Student: A tryptophan in a loop stands out at this site on the target, a B30.2/SPRY domain-containing protein from Osteoglossocephalai. How should I read the edits to a 65-residue minibinder against it?

The target sequence is MSSSPRSDARDLTLDPNTAHRHLSLSEGNRKVIWVDEKQRYPDHPERFGNCEQVLCREGLSGPGPCYWEADWNGEWAVIGMAYKGISRTGGRKDCVLGYNRKSWSLESSNHSNTTWHNNNYTEFPVQSSPYYRVGVYLDWQAGILSFCRVSSNIRTHLHTFHTKFTEPLYPGFYVGSGSSVTLR

The starting binder is SLRRRVMRLLKNPRFLRAMLEELDEEDRERMKFFAEYGDNVPEEVFIDFYLRFFDMLYRFWAKLQ

In silico complex, binder last:
């Protein structure tokens, strides 16, 4: 796979108003860590209450493609994109990134990579050494959302979703127990 | 496959016992059912199980490392 457009992750920030109370934000709202001690966030209608997730402030749409990267550390994480209307307090199917029709995701661990959309998944084998950087390519007008892993300046394509997007897509993360995610 | 990875965990008697001890009665019965029959349930049933328990599954997969 050849090089994609340059990363714009520096223009993205996590939205503290959406963060689940088991998630602590740091590094200027560019890093999220799962923590045992519940954070004292004010109540907010956009806060995830039933899943350990956070969204970015920025909704991405056309014109032109976007590319961003995130690093995850720990046992596992979910990296994805969602419409703003994804459920914040509903059952896990309705709120977990990729498990519903309002979101698309890569569920990544030391043992597997699995992409999800609308309760459907595709599995990809993990290579012999762990790679924690995920790249996300969005061409909103073309209806293309792709996930890749990044290692040693090499981007390895994992999966492409083809769909007609009708709303801006917000980057977001489910952060597994003992794990962290950093926007790059 | 994801199902195979899940079933390897559920078929390990030490891990299954540890998982069951953390669950209430209703979920314990679900977990026992999947330990025995999960290889052969329809995909929708497997996904519903996975969605209910994946936080726990990841914690126990971490213990295998």
């Amino acid at each position: 796979m050849s090089s994609s457009p340059r990363s714009d992750a520096r223009d993205l920030t996590l939205d503290p108003n959406t963060a689940h109370r088991h998630l602590s934000l740091s590094e200027g709202n560019r890093k999220v860590i799962w923590v045992d001690e519940k954070q004292r966030y004010p109540d907010h209608p956009e806060r995830f209450g039933n899943c350990e997730q956070v969204l970015c402030r920025e909704g991405l749409s056309g014109p032109g493609p976007c590319y961003w990267e995130a690093d995850w550390n720990g046992e596992w994480a979910v990296i994805g994109m969602a419409y703003k209307g994804i459920s914040r307090t509903g059952g896990r199917k309705d709120c977990v990134l990729g498990y519903n029709r309002k979101s698309w995701s890569l569920e990544s661990s030391n043992h597997s990579n699995t992409t999800w959309h609308n309760n459907n998944y595709t599995e990809f084998p993990v290579q012999s050494s762990p790679y924690y950087r995920v790249g996300v390519y969005l061409d909103w007008q073309a209806g293309i959302l792709s996930f890749c892993r990044v290692s040693s300046n090499i981007r390895t394509h994992l999966h492409t979703f083809h769909t007609k997007f009708t709303e801006p897509l917000y980057p977001g993360f489910y952060v597994g127990s003992g794990s962290s995610v950093t926007l790059r | 496959s994801l199902r195979r990875r899940v079933m390897r965990l559920l078929k390990n008697p030490r891990f299954l016992r540890a998982m069951l001890e953390e669950l209430d009665e209703e979920d314990r019965e679900r977990m026992k059912f999947f330990a025995e029959y999960g290889d052969n349930v329809p995909e929708e049933v497997f996904i519903d199980f996975y969605l209910r328990f994946f936080d726990m599954l990841y914690r126990f997969w971490a213990k295998l490392q």

Tutor: The structures are computational predictions, and each outcome is calculated from the modelled interface, so nothing here is measured. Every trial is compared with the parent, meaning the best design so far. The starting binder has no reliable placement on the target.

Student: The first edit is Phe54 to Met, in the binder's fourth helix. What happens?

Tutor: It is predicted to be damaging. A flexible chain replaces an aromatic ring, but neither version is placed reliably enough for contacts to explain the result.

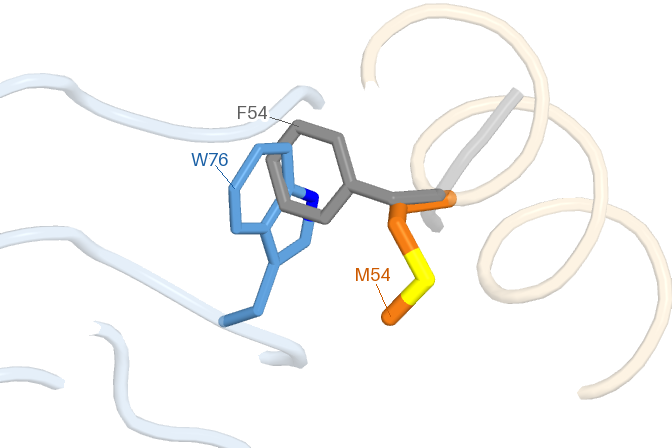
Phe54 to Met near target Trp76, with the old binder laid onto the new pose, the old side chain gray, the new one orange and the target blue. Dashes in these pictures mark polar contacts in a single prediction; the text follows the consensus of the predictions, so the two can differ.

Student: What about Tyr58 to Ile, a turn further along?

Tutor: That too is predicted to be damaging. Isoleucine lacks the ring and hydroxyl, though with both poses uncertain I cannot say which loss matters, if either.

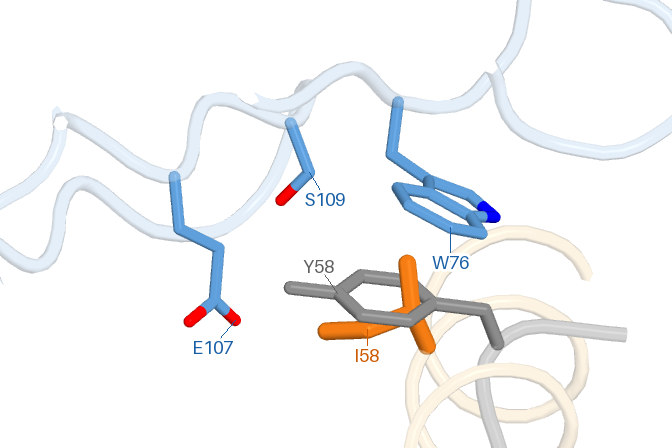
Tyr58 to Ile, with target Trp76, Glu107 and Ser109.

Student: And Asp55 to Gly, in the same helix?

Tutor: The prediction is again damaging. Glycine removes a charge and tends to loosen helices, but there is no dependable pose to support either explanation.

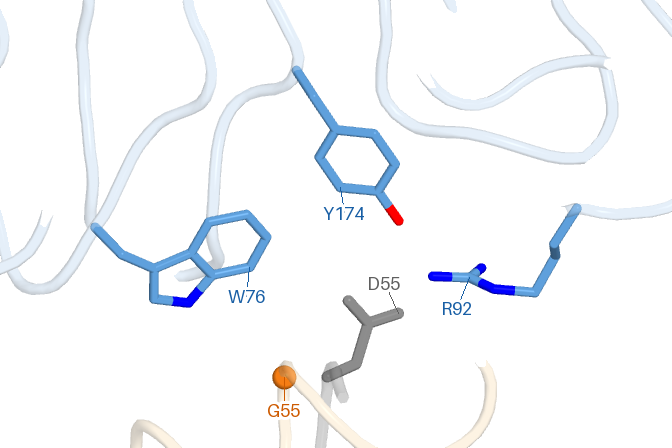
Asp55 to Gly, with target Trp76, Arg92 and Tyr174.

Student: How does Leu51 to Arg fare, a turn earlier?

Tutor: It is predicted to be damaging, so the starting design remains the parent. A hydrophobic side chain becomes long and positively charged, but the binder's position is still too uncertain to identify a cause.

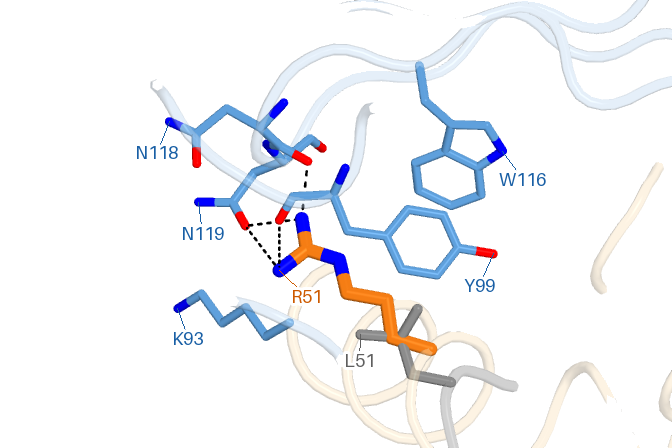
Leu51 to Arg, with target Lys93, Tyr99, Trp116, Asn118 and Asn119.

Student: What does Ser1 to Arg do, at the binder's N-terminal tip?

Tutor: This edit is predicted to be advantageous, and it is carried forward. The binder now has a credible pose, in which Arg1 just grazes target Glu123. Attraction between opposite charges may help, although so faint a contact hardly explains the whole change.

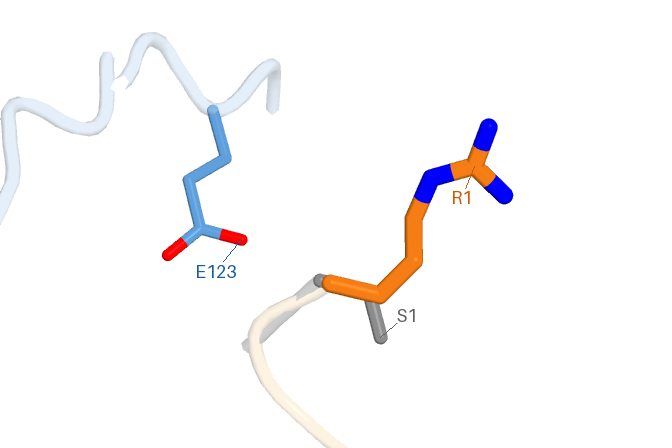
Ser1 to Arg, with target Glu123.

Student: Back in the fourth helix, what comes of Tyr58 to His?

Tutor: It is predicted to be strongly advantageous, and His58 joins Arg1 in the parent. The tyrosine lies against target Trp76, Glu107 and Ser109 and hydrogen-bonds to Glu107. Histidine keeps that bond and the contacts with Trp76 and Glu107, giving up Ser109. Elsewhere, binder Leu2 comes to rest against target Trp116. My inference is that a smaller ring, still able to bond to the glutamate, lets the binder settle more comfortably.

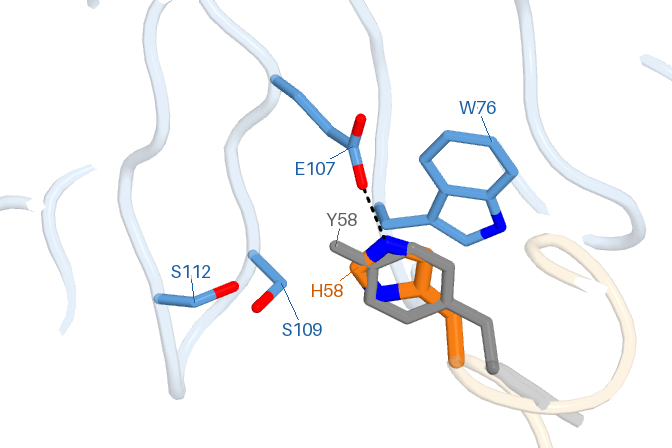
Tyr58 to His, with target Trp76, Glu107, Ser109 and Ser112.

Student: And Tyr50 to Phe, earlier in that helix?

Tutor: The change is predicted to be severely damaging. Tyr50 nestles against target Glu107 and Trp116 and makes a hydrogen bond to Glu107, whereas the variant has no trustworthy pose. Since phenylalanine lacks only the hydroxyl, that group's bond to the carboxylate probably helps hold the binder in place.

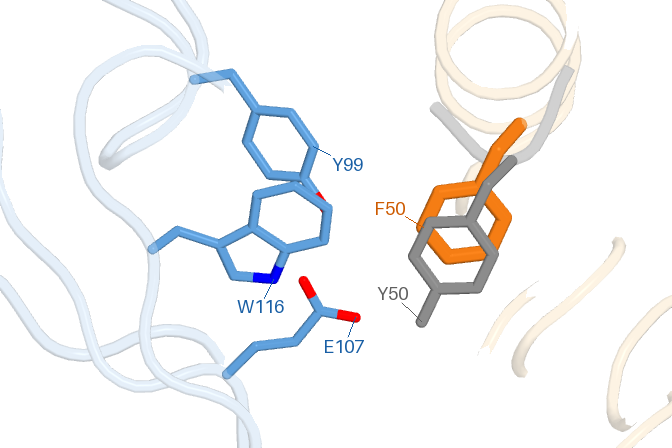
Tyr50 to Phe, with target Tyr99, Glu107 and Trp116.

Student: Near the end of the helix, what about Trp61 to Met?

Tutor: That is predicted to be strongly damaging. Either side chain only brushes target His111, so the local contacts explain little. Further away, binder Phe54 gains contact with target Glu107, while binder Ile47 and Tyr50 lose their packing against target Tyr121 and Trp116, respectively. The bulky tryptophan may influence how the whole helix sits.

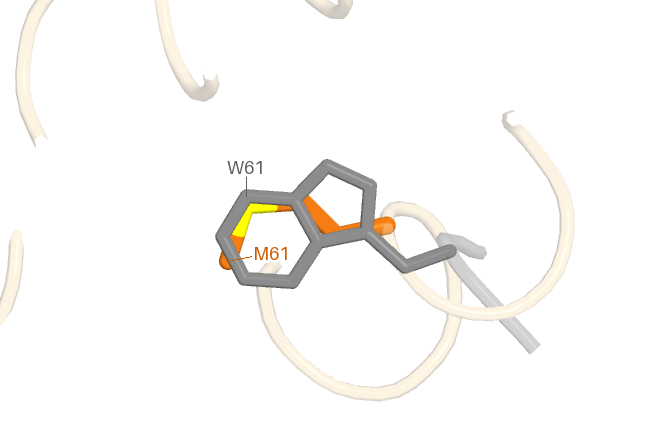
Trp61 to Met, with no target residue close enough to be drawn.

Student: What about Trp61 to Thr?

Tutor: Threonine is also predicted to be strongly damaging. It makes no consistent contact with the target, although binder Phe54 now meets target Glu107 and binder Gln65 meets target His111. Those gains do not account for the outcome. Losing the large ring is what this trial shares with the methionine one, so that may be the cause.

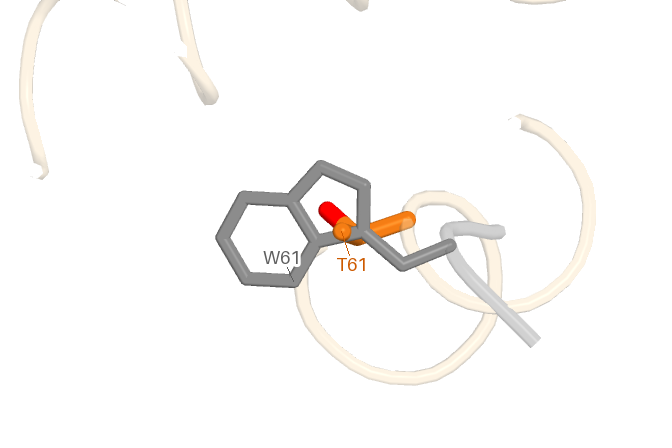
Trp61 to Thr, with no target residue near enough to show.

Student: How does Phe54 to His turn out, in the middle of the helix?

Tutor: It is predicted to be advantageous, and His54 enters the parent. Phenylalanine sits among target Trp76, Val96, Tyr99 and Tyr174. Histidine stays against Trp76 and Tyr174, lets go of Val96 and Tyr99, and adds hydrogen bonds to target Arg92 and Tyr174. This pocket has polar groups among its aromatic walls, and a ring that engages them apparently repays some lost hydrophobic contact.

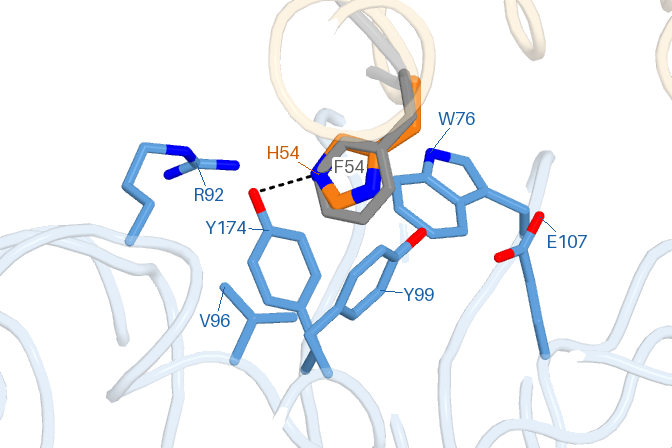
Phe54 to His, with target Trp76, Arg92, Val96, Tyr99, Glu107 and Tyr174.

Student: At the same position, what does His54 to Asp do?

Tutor: Aspartate is predicted to be severely damaging. The parent's ring rests against target Trp76 and Tyr174 and bonds to Arg92 and Tyr174, but the variant can no longer be placed with confidence. A negative charge might seem to suit Arg92, yet it is costly to bury among aromatics. Together with the earlier methionine, tried in a different parent, this suggests that position 54 needs a ring.

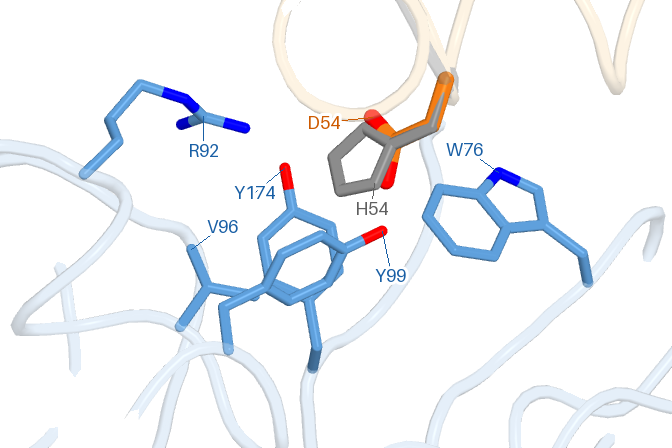
His54 to Asp, with the variant laid onto the parent's pose beside target Trp76, Arg92, Val96, Tyr99 and Tyr174.

Student: And Leu51 to His, one turn back?

Tutor: The edit is predicted to be strongly damaging. Leucine fits among target Arg92, Lys93, Val96 and Tyr99, and its backbone hydrogen-bonds to Arg92. Histidine retains the backbone bond, but its side chain lies against target Tyr99 and Trp116, and binder Ile47 loses its contact with Tyr99. Leucine probably better matches a surface formed by valine, tyrosine and the hydrocarbon stems of arginine and lysine.

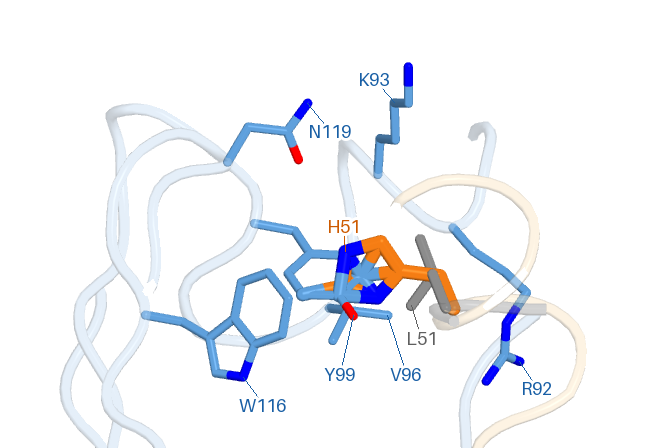
Leu51 to His, with target Arg92, Lys93, Val96, Tyr99, Trp116 and Asn119.

Student: What follows from Ala62 to Gly, near the binder's C terminus?

Tutor: It is predicted to be tolerated, with essentially no change, and the parent keeps alanine. Both residues merely skim target Glu75 and His111, so the methyl group seems to add little at this edge of the interface.

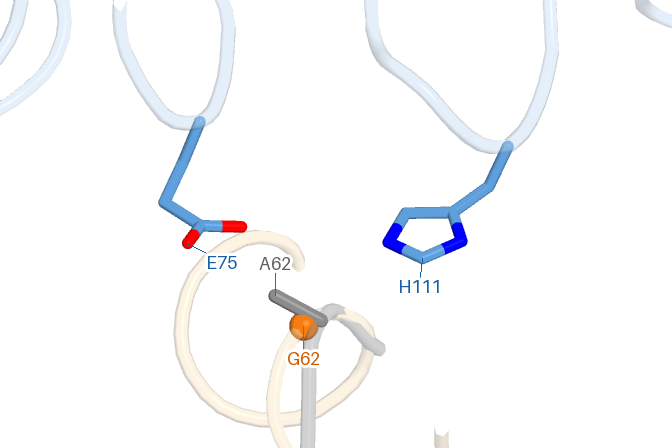
Ala62 to Gly, with target Glu75 and His111.

Student: How does Trp61 to Met fare now that the parent carries His54?

Tutor: Here it is predicted to be damaging, though less so than before. In this parent the tryptophan leans against target His111, which methionine scarcely reaches. Lost contact between the rings may contribute, but it cannot explain the earlier trials, where tryptophan itself hardly met His111.

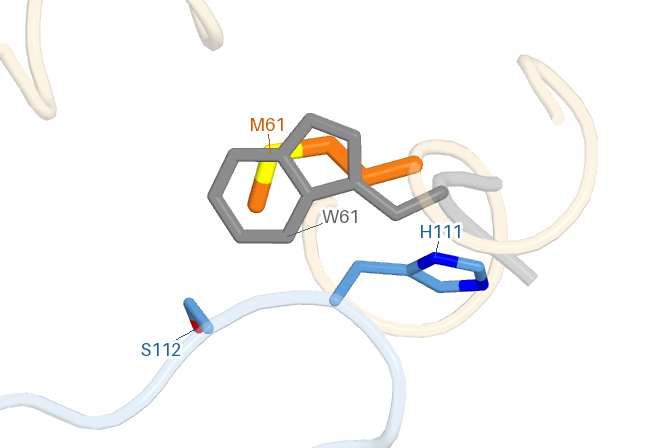
Trp61 to Met, with target His111 and Ser112.

Student: What about Arg59 to Tyr, also in the fourth helix?

Tutor: This is predicted to be damaging. Arginine has only a glancing contact with target Ser177, as tyrosine does with target Glu75. The clearer change is at binder Asp55, which loses its hydrogen bonds to the side chain and backbone of Ser177 and ends up near the like charge of target Glu52. Arg59, a helical turn from Asp55, may help orient it and offset its charge.

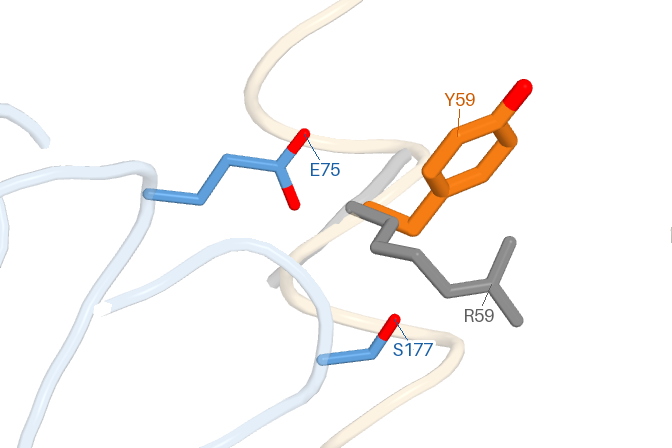
Arg59 to Tyr, with target Glu75 and Ser177.

Student: Returning to position 51, what does Leu51 to Gln do?

Tutor: Glutamine is predicted to be strongly damaging. It hydrogen-bonds to target Lys93 and the backbone of Asn118, and lies against Tyr99 and Trp116. However, leucine's packing with target Arg92, Lys93 and Val96 disappears, as does its backbone bond to Arg92.

The effects spread along the helix. Binder His54 gains packing and a hydrogen bond with target Tyr99, while binder Ile47 loses that tyrosine. Binder Asp55 gives up its bond and packing with target Trp76 and approaches target Glu52. As with histidine here, a polar side chain seems a poor substitute for leucine's fit, even when it finds partners of its own.

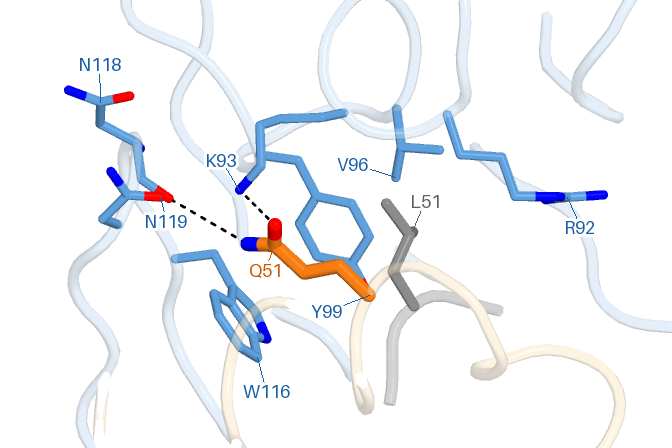
Leu51 to Gln, with target Arg92, Lys93, Val96, Tyr99, Trp116, Asn118 and Asn119.

Student: And Phe46 to Leu, toward the start of that helix?

Tutor: The prediction is that it is tolerated, about level with the parent, which retains Phe46. The ring rests on target Tyr121, whereas leucine only grazes it. Binder Asp55 gains packing with target Ser177, while binder Leu2 and His58 lose theirs with target Glu123 and Glu107, respectively. These shifts appear to be minor or to cancel out.

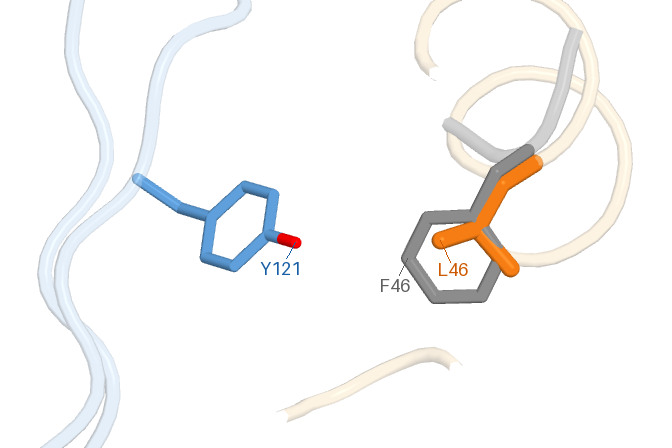
Phe46 to Leu, with target Tyr121.

Student: Which design is best overall?

Tutor: The one combining Ser1 to Arg, Tyr58 to His and Phe54 to His. Together these edits are predicted to be strongly advantageous over the start, and the interface is modelled with confidence.

Its sequence is RLRRRVMRLLKNPRFLRAMLEELDEEDRERMKFFAEYGDNVPEEVFIDFYLRFHDMLHRFWAKLQ

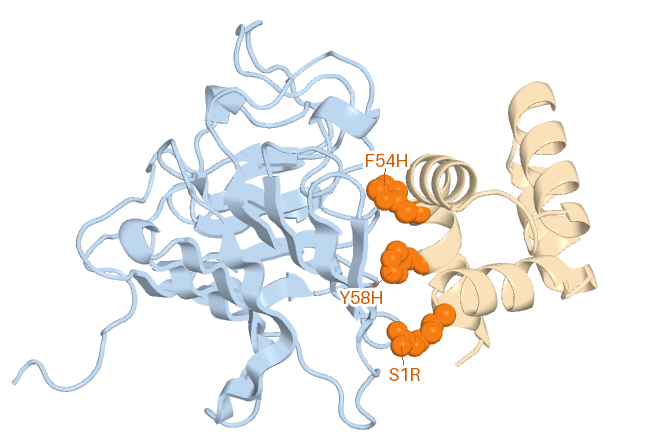
The whole final complex, with the target pale blue, the binder pale orange and the side chains that differ from the start as orange spheres.

Student: So what does this target want from a binder?

Tutor: The predictions favor a helix that presents hydrogen-bonding rings beside a hydrophobic anchor. Binder Tyr50 and His58 both bond to target Glu107, and binder His54 bonds to target Arg92 and Tyr174. Both histidines lie against the target's loop tryptophan, Trp76, while binder Asp55 bonds to that residue and to target Ser177. Binder Leu51 supplies the nonpolar fit by target Val96 and Tyr99.

Around this core, the predictions favor Arg1, Arg59 and a bulky Trp61 on the binder, despite their modest direct contacts, and allow leucine at 46 or glycine at 62. The model also shows packing by binder Leu2 and Ile47, and salt bridges from binder Arg5 and Asp48 to target Glu123 and Lys93, respectively, though no trial edits those positions.

The changes they most disfavor are removing the hydroxyl at 50, putting a polar side chain at 51, replacing the ring at 54 with an acid, and shrinking the tryptophan at 61.